Interviewer: The target is an acyl carrier protein from Alphaproteobacteria: MSYTTLRSFISEEFAPDISPENLSDDLDLIETGIVDSLGVLKLIAFLEGEFDLNITPDELDADLYRTIGLIEAMITSKQMKVAV

The starting binder is a nanobody: QVQLVESGGGLVQPGGSLRLSCAASGFEGLLKYLPVMGWFRQAPGQGLEAVAAIFRKGGSTYYADSVKGRFTISRDNSKNTLYLQMNSLRAEDTAVYYCAALLLRKGPHGSFLDYWGQGTLVTVSS

The two are predicted to dock like this:
Amino acid sequence: MSYTTLRSFISEEFAPDISPENLSDDLDLIETGIVDSLGVLKLIAFLEGEFDLNITPDELDADLYRTIGLIEAMITSKQMKVAV
Amino acid sequence: QVQLVESGGGLVQPGGSLRLSCAASGFEGLLKYLPVMGWFRQAPGQGLEAVAAIFRKGGSTYYADSVKGRFTISRDNSKNTLYLQMNSLRAEDTAVYYCAALLLRKGPHGSFLDYWGQGTLVTVSS
């Protein structure tokens, strides 16, 4: 499942040189330096607001946000648990 | 006019404690867009590191691994003040500490406005 708003946010906030459609799902956002510790906090806050998620303390680990693929899987998993 | 003013820094011996305060003002009408407040630090020659943060939704708290169990972030909404209690301080905690408010404005792309204090120096001298 592709989340267009997520890709746009990452591109515009962290990697303006890379268009959203060119962000690979397996690109390591942490190792490449695209997202640093401030960036992880911004990303988490974005996810909570954009997708109405509740991010728990156990999920405040930067490794959980290392790639777009991981982030999308987390969004999908949490939305399925909250779905009416 | 948004302002963040840090206080409480200083010189302390290893194993000591300090409490940092961040007085916030000028956030009238902006609080609903303020998903994160936190403390960040920058040691000489180093990049900026997130130390601790409080998220608006759920009140969840983040701590860097290097400070877990030693530092406690808290917020007093009645005084619009963010605190960082720093215990068991180490030389590697020496840095300028900044209070920040990360404001996510609603819009087609969602963008952050970052508000920063001027910083307060913490020196842990062995």
């Amino acid at each position: 499942m592709s989340y267009t708003t997520l890709r746009s946010f990452i591109s515009e906030e962290f990697a303006p040189d890379i268009s959203p459609e060119n962000l690979s799902d397996d690109l390591d956002l942490i190792e490449t330096g695209i997202v640093d510790s401030l960036g992880v906090l911004k990303l988490i806050a974005f996810l909570e607001g954009e997708f109405d998620l509740n991010i728990t303390p156990d999920e405040l680990d930067a490794d959980l946000y290392r790639t777009i693929g991981l982030i999308e899987a987390m969004i999908t998993s949490k939305q399925m648990k909250v779905a009416v | 006019q948004v302002q963040l003013v840090e206080s409480g820094g200083g010189l302390v011996q290893p194993g000591g404690s300090l409490r940092l305060s961040c007085a916030a003002s000028g956030f009238e009408g902006l609080l609903k867009y303020l998903p994160v407040m936190g403390w960040f630090r920058q040691a000489p020659g180093q990049g900026l590191e997130a130390v601790a943060a409080i998220f608006r939704k759920g009140g969840s708290t983040y701590y860097a691994d290097s400070v877990k169990g030693r530092f406690t972030i808290s917020r007093d909404n009645s005084k619009n003040t963010l605190y960082l209690q720093m215990n068991s301080l180490r030389a590697e905690d020496t840095a300028v500490y900044y209070c920040a408010a990360l404001l996510l404005r609603k819009g087609p792309h969602g963008s952050f406005l970052d508000y920063w204090g001027q910083g307060t120096l913490v020196t842990v001298s062995s």

Where do they meet?

Designer: The site includes a hydrophobic patch of target L38, L41, I44, A45 and F46, with charges such as target K42, E48 and D52 nearby. The nanobody covers it with framework side chains and its CDR loops. Numbering is sequential along each chain. All structures and binding changes here are computed, not measured.

Interviewer: The first round is P35A+G58S. In CDR1, P35 rests on target A45, and in CDR2, G58 grazes target N54. The pair would impair recognition. True?

Designer: Not true; recognition is predicted to improve, and this becomes the current lead. Binder A35 only brushes target A45, while S58 hydrogen-bonds to target E48. Binder S60 also gains contact with target P57, though K57 loses a hydrogen bond to the backbone of target L53. The new hydroxyl plausibly helps, but neither mutation can be credited alone.

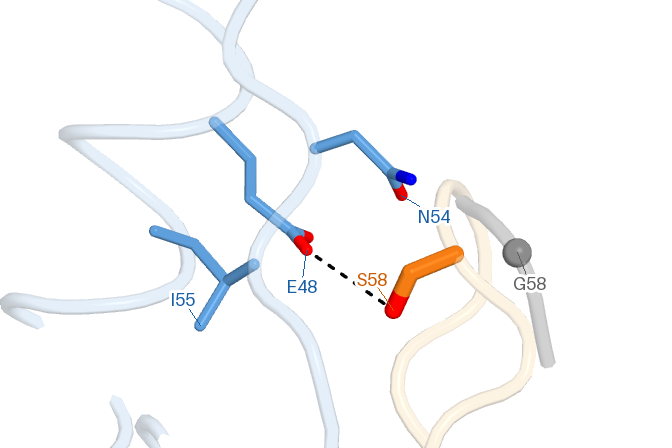
G58S near target E48, N54 and I55, with the old side chain gray, the new one orange and target residues blue. In every panel, a dashed line is a polar contact in that particular model; the text follows the consensus of the predictions, so the two can differ.

Interviewer: In CDR2, T61 grazes target L60, and Y62 lies against target L41 and L60. Briefly: T61R+Y62R and binding?

Designer: Impairs it, in the prediction, so the lead stands. Binder R61 has no stable contact, and R62 keeps target L60 but loses target L41. Charged side chains probably suit these leucines less than an aromatic ring does, although either mutation could be responsible.

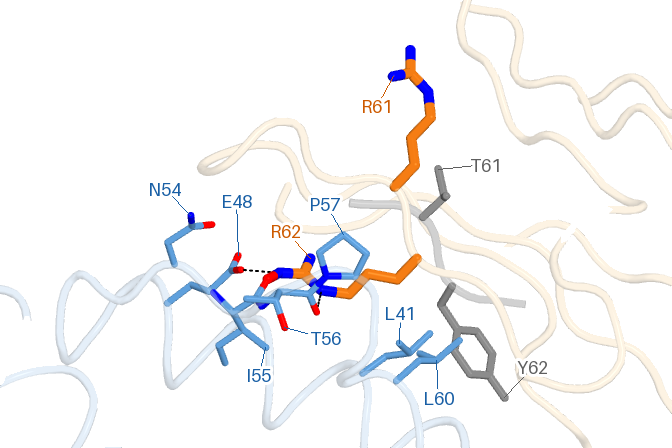
T61R+Y62R with target residues including L41, P57 and L60.

Interviewer: A53, also in CDR2, just reaches target L41. How would binding shift if the binder took on A53W?

Designer: It is predicted to weaken sharply, and we keep alanine. No reliable bound arrangement emerges, so there are no contacts to read. Tryptophan may simply be too large for the space beside target L41.

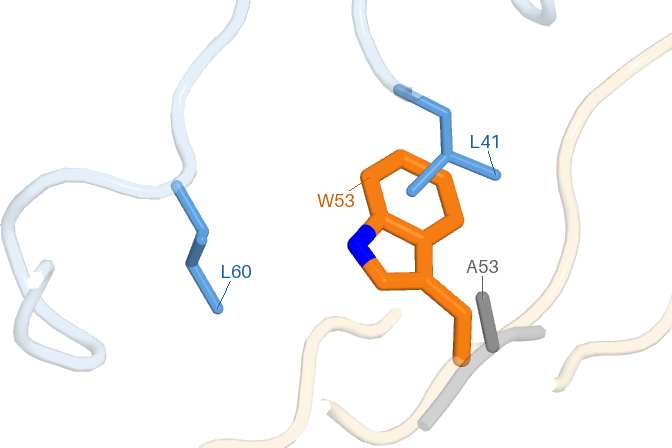
A53W with target L41 and L60.

Interviewer: Binder S60 hydrogen-bonds to the backbone of target I55 and touches target P57. Say what S60R does to the interaction.

Designer: It loosens the modelled interaction, so serine stays. Arginine keeps both contacts and adds target T56, but its neighbours shift. Binder S58 loses its bond to target E48, while K57 trades packing on target D52 for a bond to the backbone of target E48. The longer side chain may unsettle CDR2.

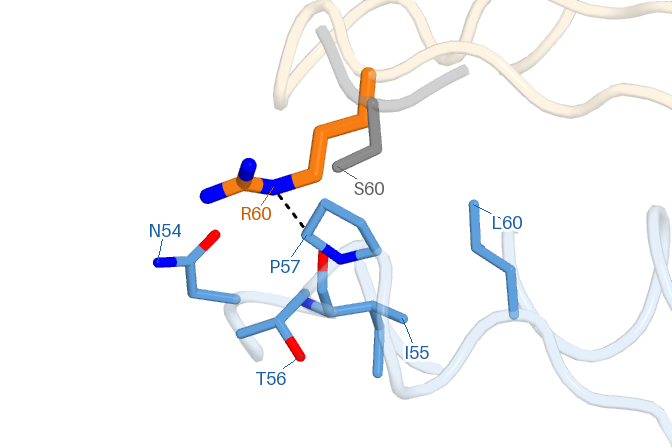
S60R with target I55, T56 and P57.

Interviewer: Back to binder A53 and its light touch on target L41. A53Q would impair recognition. True?

Designer: True, predicted recognition is severely impaired, and the lead is unchanged. Again the complex cannot be placed with confidence. Polar glutamine and aromatic tryptophan are both much larger than alanine, which suggests a lack of room.

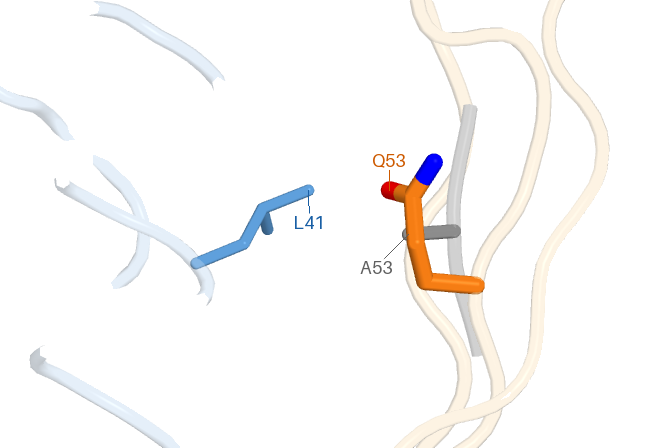
A53Q with target L41.

Interviewer: Binder T61 makes only glancing contact with target L60. Briefly: T61I and binding?

Designer: Improves it, by the calculation, and T61I joins the current lead. Isoleucine also only grazes target L60, so the contacts don't explain the gain. It might favor the local backbone shape, but that is conjecture.

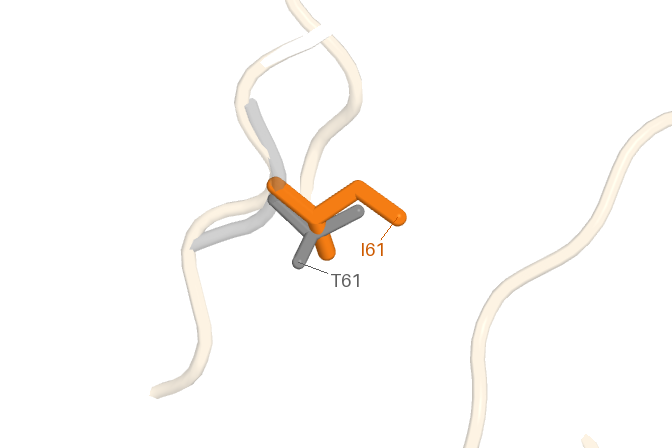
T61I, with no target residue close enough to be drawn.

Interviewer: In CDR3, G110 has no lasting contact with the target. How would binding shift with G110S?

Designer: It is expected to strengthen, and the mutation is carried forward. Serine settles against target F46. Binder K106 now touches target G49 and bonds to its backbone, and H109 hydrogen-bonds to target E12, while a few packing contacts elsewhere drop away. Replacing flexible glycine may steady the loop against the target.

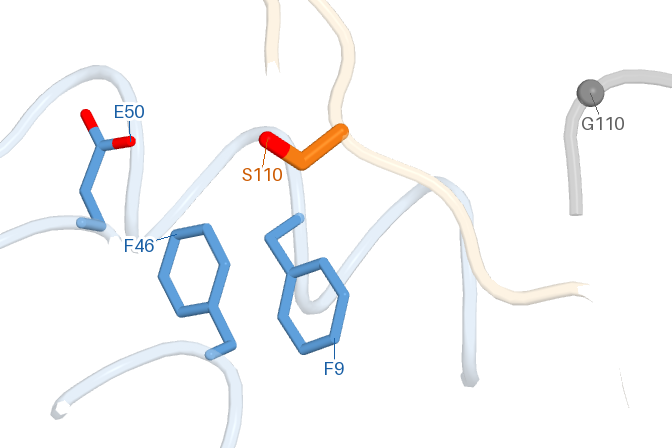
G110S with target F9, F46 and E50, the old binder laid onto the new pose.

Interviewer: In CDR2, F55 sits among target L41, I44, A45 and L60, and S60 bonds to the backbone of target I55. Say what F55S+S60D does to the interaction.

Designer: It loosens the predicted interaction, so neither is kept. Binder S55 merely skims target E48, D60 touches target P57 without the backbone bond, and S58 loses its bond to target E48. Uncovering the hydrophobic patch is a likely cost, as is adding negative charge near an acidic surface, but this round cannot separate them.

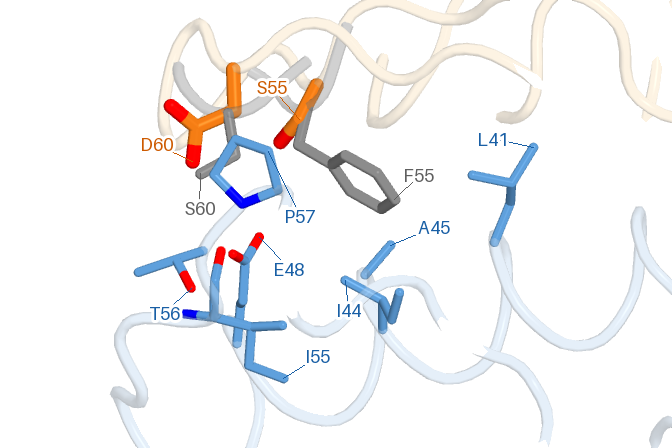
F55S+S60D with target L41, I44, A45, E48, I55 and P57.

Interviewer: F112 in CDR3 contacts target F9, E13, K42 and A45. F112V would impair recognition. True?

Designer: Not true; computed recognition stays about steady, and the lead keeps phenylalanine. Valine retains target F9 and K42, while binder L102 picks up target L41 and binder L104 reaches target G49. That repacking may offset the missing ring.

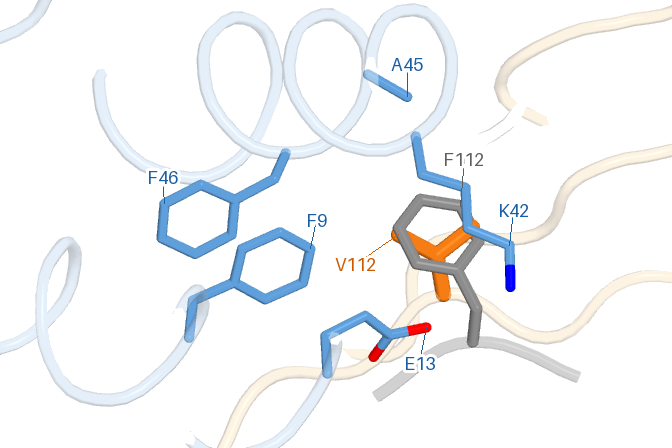
F112V with target F9, E13, K42 and A45.

Interviewer: Its neighbour S111 brushes target E13. Briefly: S111G and binding?

Designer: No real effect is predicted, so serine remains. Glycine makes the same faint contact, suggesting that the hydroxyl contributes little here.

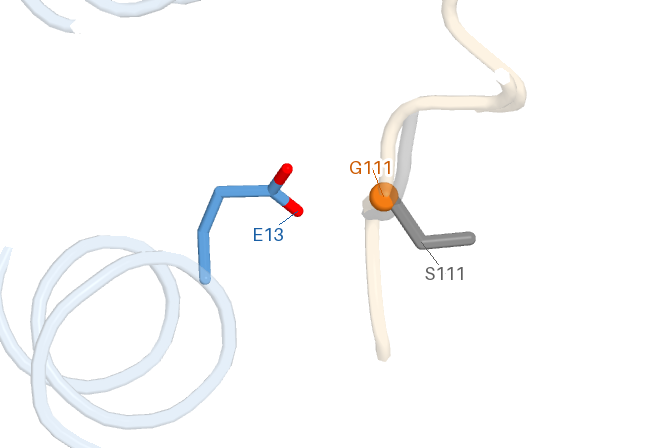
S111G with target E13.

Interviewer: K57 in CDR2 leans on target E48 and forms a salt bridge with target D52. How would binding shift with K57S?

Designer: It would probably not shift, according to the model, and the lead stands. Serine loses the bridge and scarcely reaches target E48. Salt bridges exposed to water often bring little net benefit, which may be the case here.

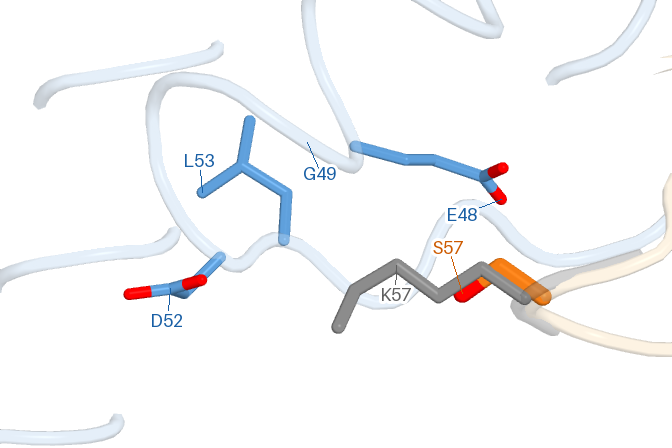
K57S with target E48, G49, D52 and L53.

Interviewer: K106 in CDR3 lies against target G49 and hydrogen-bonds to its backbone. Say what K106N does to the interaction.

Designer: Nothing notable; the modelled interaction holds, and lysine stays. Asparagine still touches target G49 but lacks the hydrogen bond, so neither that bond nor the positive charge seems essential.

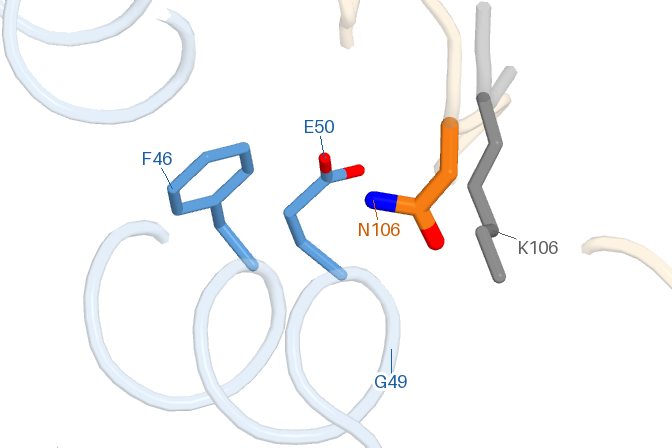
K106N with target F46, G49 and E50.

Interviewer: V36 in CDR1 lightly touches target L41 and A45. V36I would impair recognition. True?

Designer: Not true; predicted recognition is about the same, and the lead keeps valine. Isoleucine fits more closely against both residues, but binder F112 loses target A45. One hydrophobic contact may simply be replacing another.

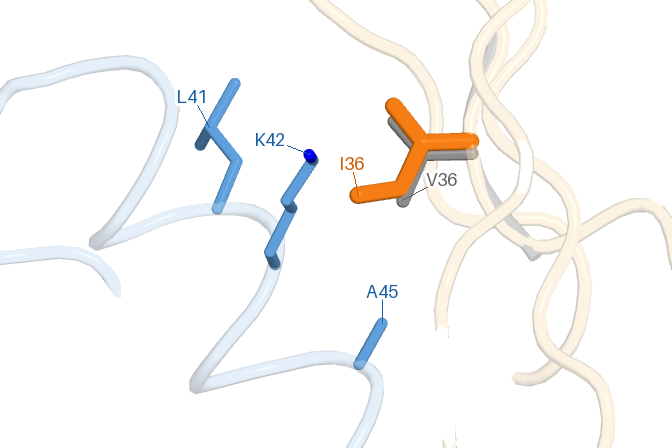
V36I with target L41, K42 and A45.

Interviewer: Return to binder S111, just within reach of target E13. Briefly: S111F and binding?

Designer: Essentially no computed effect, and no change of lead. Even the large ring only brushes target E13. With glycine, serine and phenylalanine faring alike, this position probably lies at the margin of the interface.

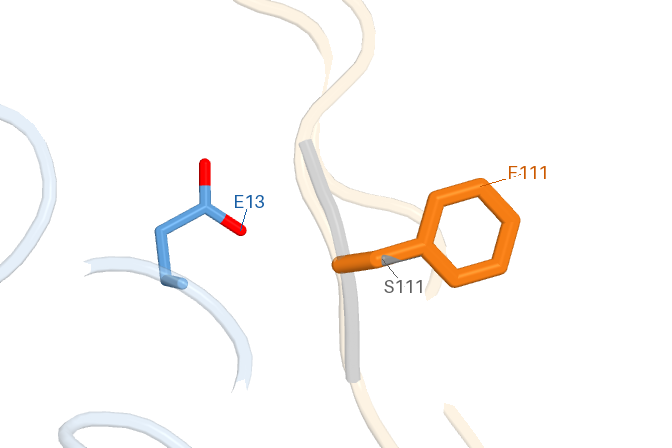
S111F with target E13.

Interviewer: In CDR3, L104 grazes target A45 and F46, while K106 touches and bonds to target G49. How would binding shift with L104Y+K106P?

Designer: It is predicted to weaken, so the pair is set aside. Tyrosine contacts target F46 and G49 and hydrogen-bonds to target E50, which proline hardly reaches. However, binder H109 lets go of target E12, and binder S110 of target F46. Since K106N loses the backbone bond harmlessly, I suspect a reshaped loop, whether from proline's rigidity, tyrosine's bulk or both.

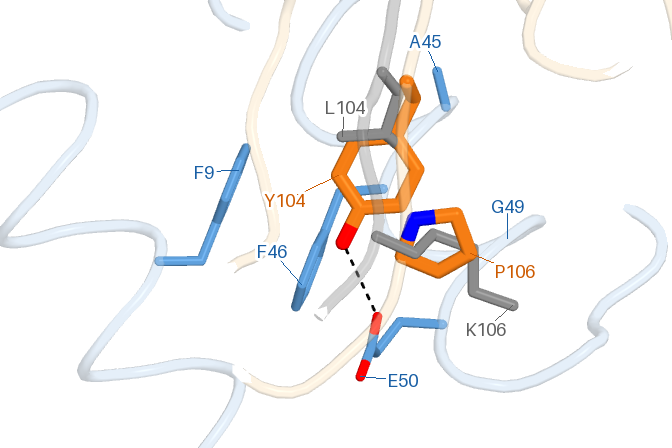
L104Y+K106P with target A45, F46, G49 and E50.

Interviewer: Binder S110 rests against target F46. Say what S110R does to the interaction.

Designer: Nothing notable; the predicted interaction holds, and serine stays. Arginine keeps target F46 and adds a salt bridge with target E50, but binder K106 loses its hold on target G49. The gain and loss may cancel.

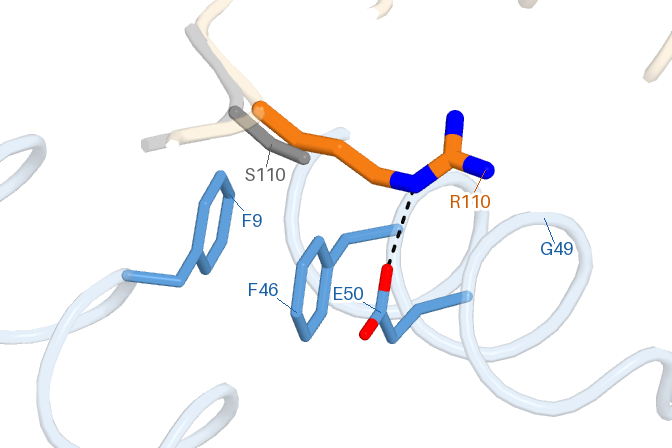
S110R with target F9, F46, G49 and E50.

Interviewer: Which design ranks best overall?

Designer: The one carrying P35A+G58S+T61I+G110S. It is predicted to bind far better than the start, with a confidently modelled interface. Its sequence is: QVQLVESGGGLVQPGGSLRLSCAASGFEGLLKYLAVMGWFRQAPGQGLEAVAAIFRKSGSIYYADSVKGRFTISRDNSKNTLYLQMNSLRAEDTAVYYCAALLLRKGPHSSFLDYWGQGTLVTVSS

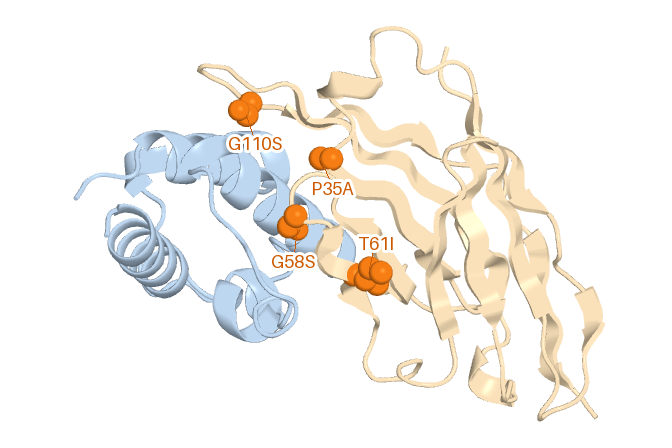
The whole final complex, with the target pale blue, the binder pale orange and side chains that differ from the start as orange spheres.

Interviewer: So what does this target want from a binder?

Designer: The predictions favor hydrophobic cover for target L38, L41 and their neighbours. Aromatic binder F55 and Y62 supply part of it, and designs replacing either fare worse, though each carries a second mutation. Binder F40, L102 and W116 cover target L38, A50 makes a backbone hydrogen bond with target S37, and D114 pairs with target K42, but no round tests these.

Around that core, the predictions favor a small residue at binder 53 and serines at 58 and 60, hydrogen-bonding to target E48 and the backbone of target I55. Isoleucine is preferred to threonine at binder 61. Binder 110 benefits from a side chain that reaches target F46, with serine and arginine doing about equally well. Binder 36, 57, 106, 111 and 112 tolerate the single substitutions tried.

Above all, the predictions argue against bulk at binder 53. They also disfavor arginine at binder 60, and combinations that remove the CDR2 aromatics or pull CDR3 away from target E12, even when new contacts appear in exchange.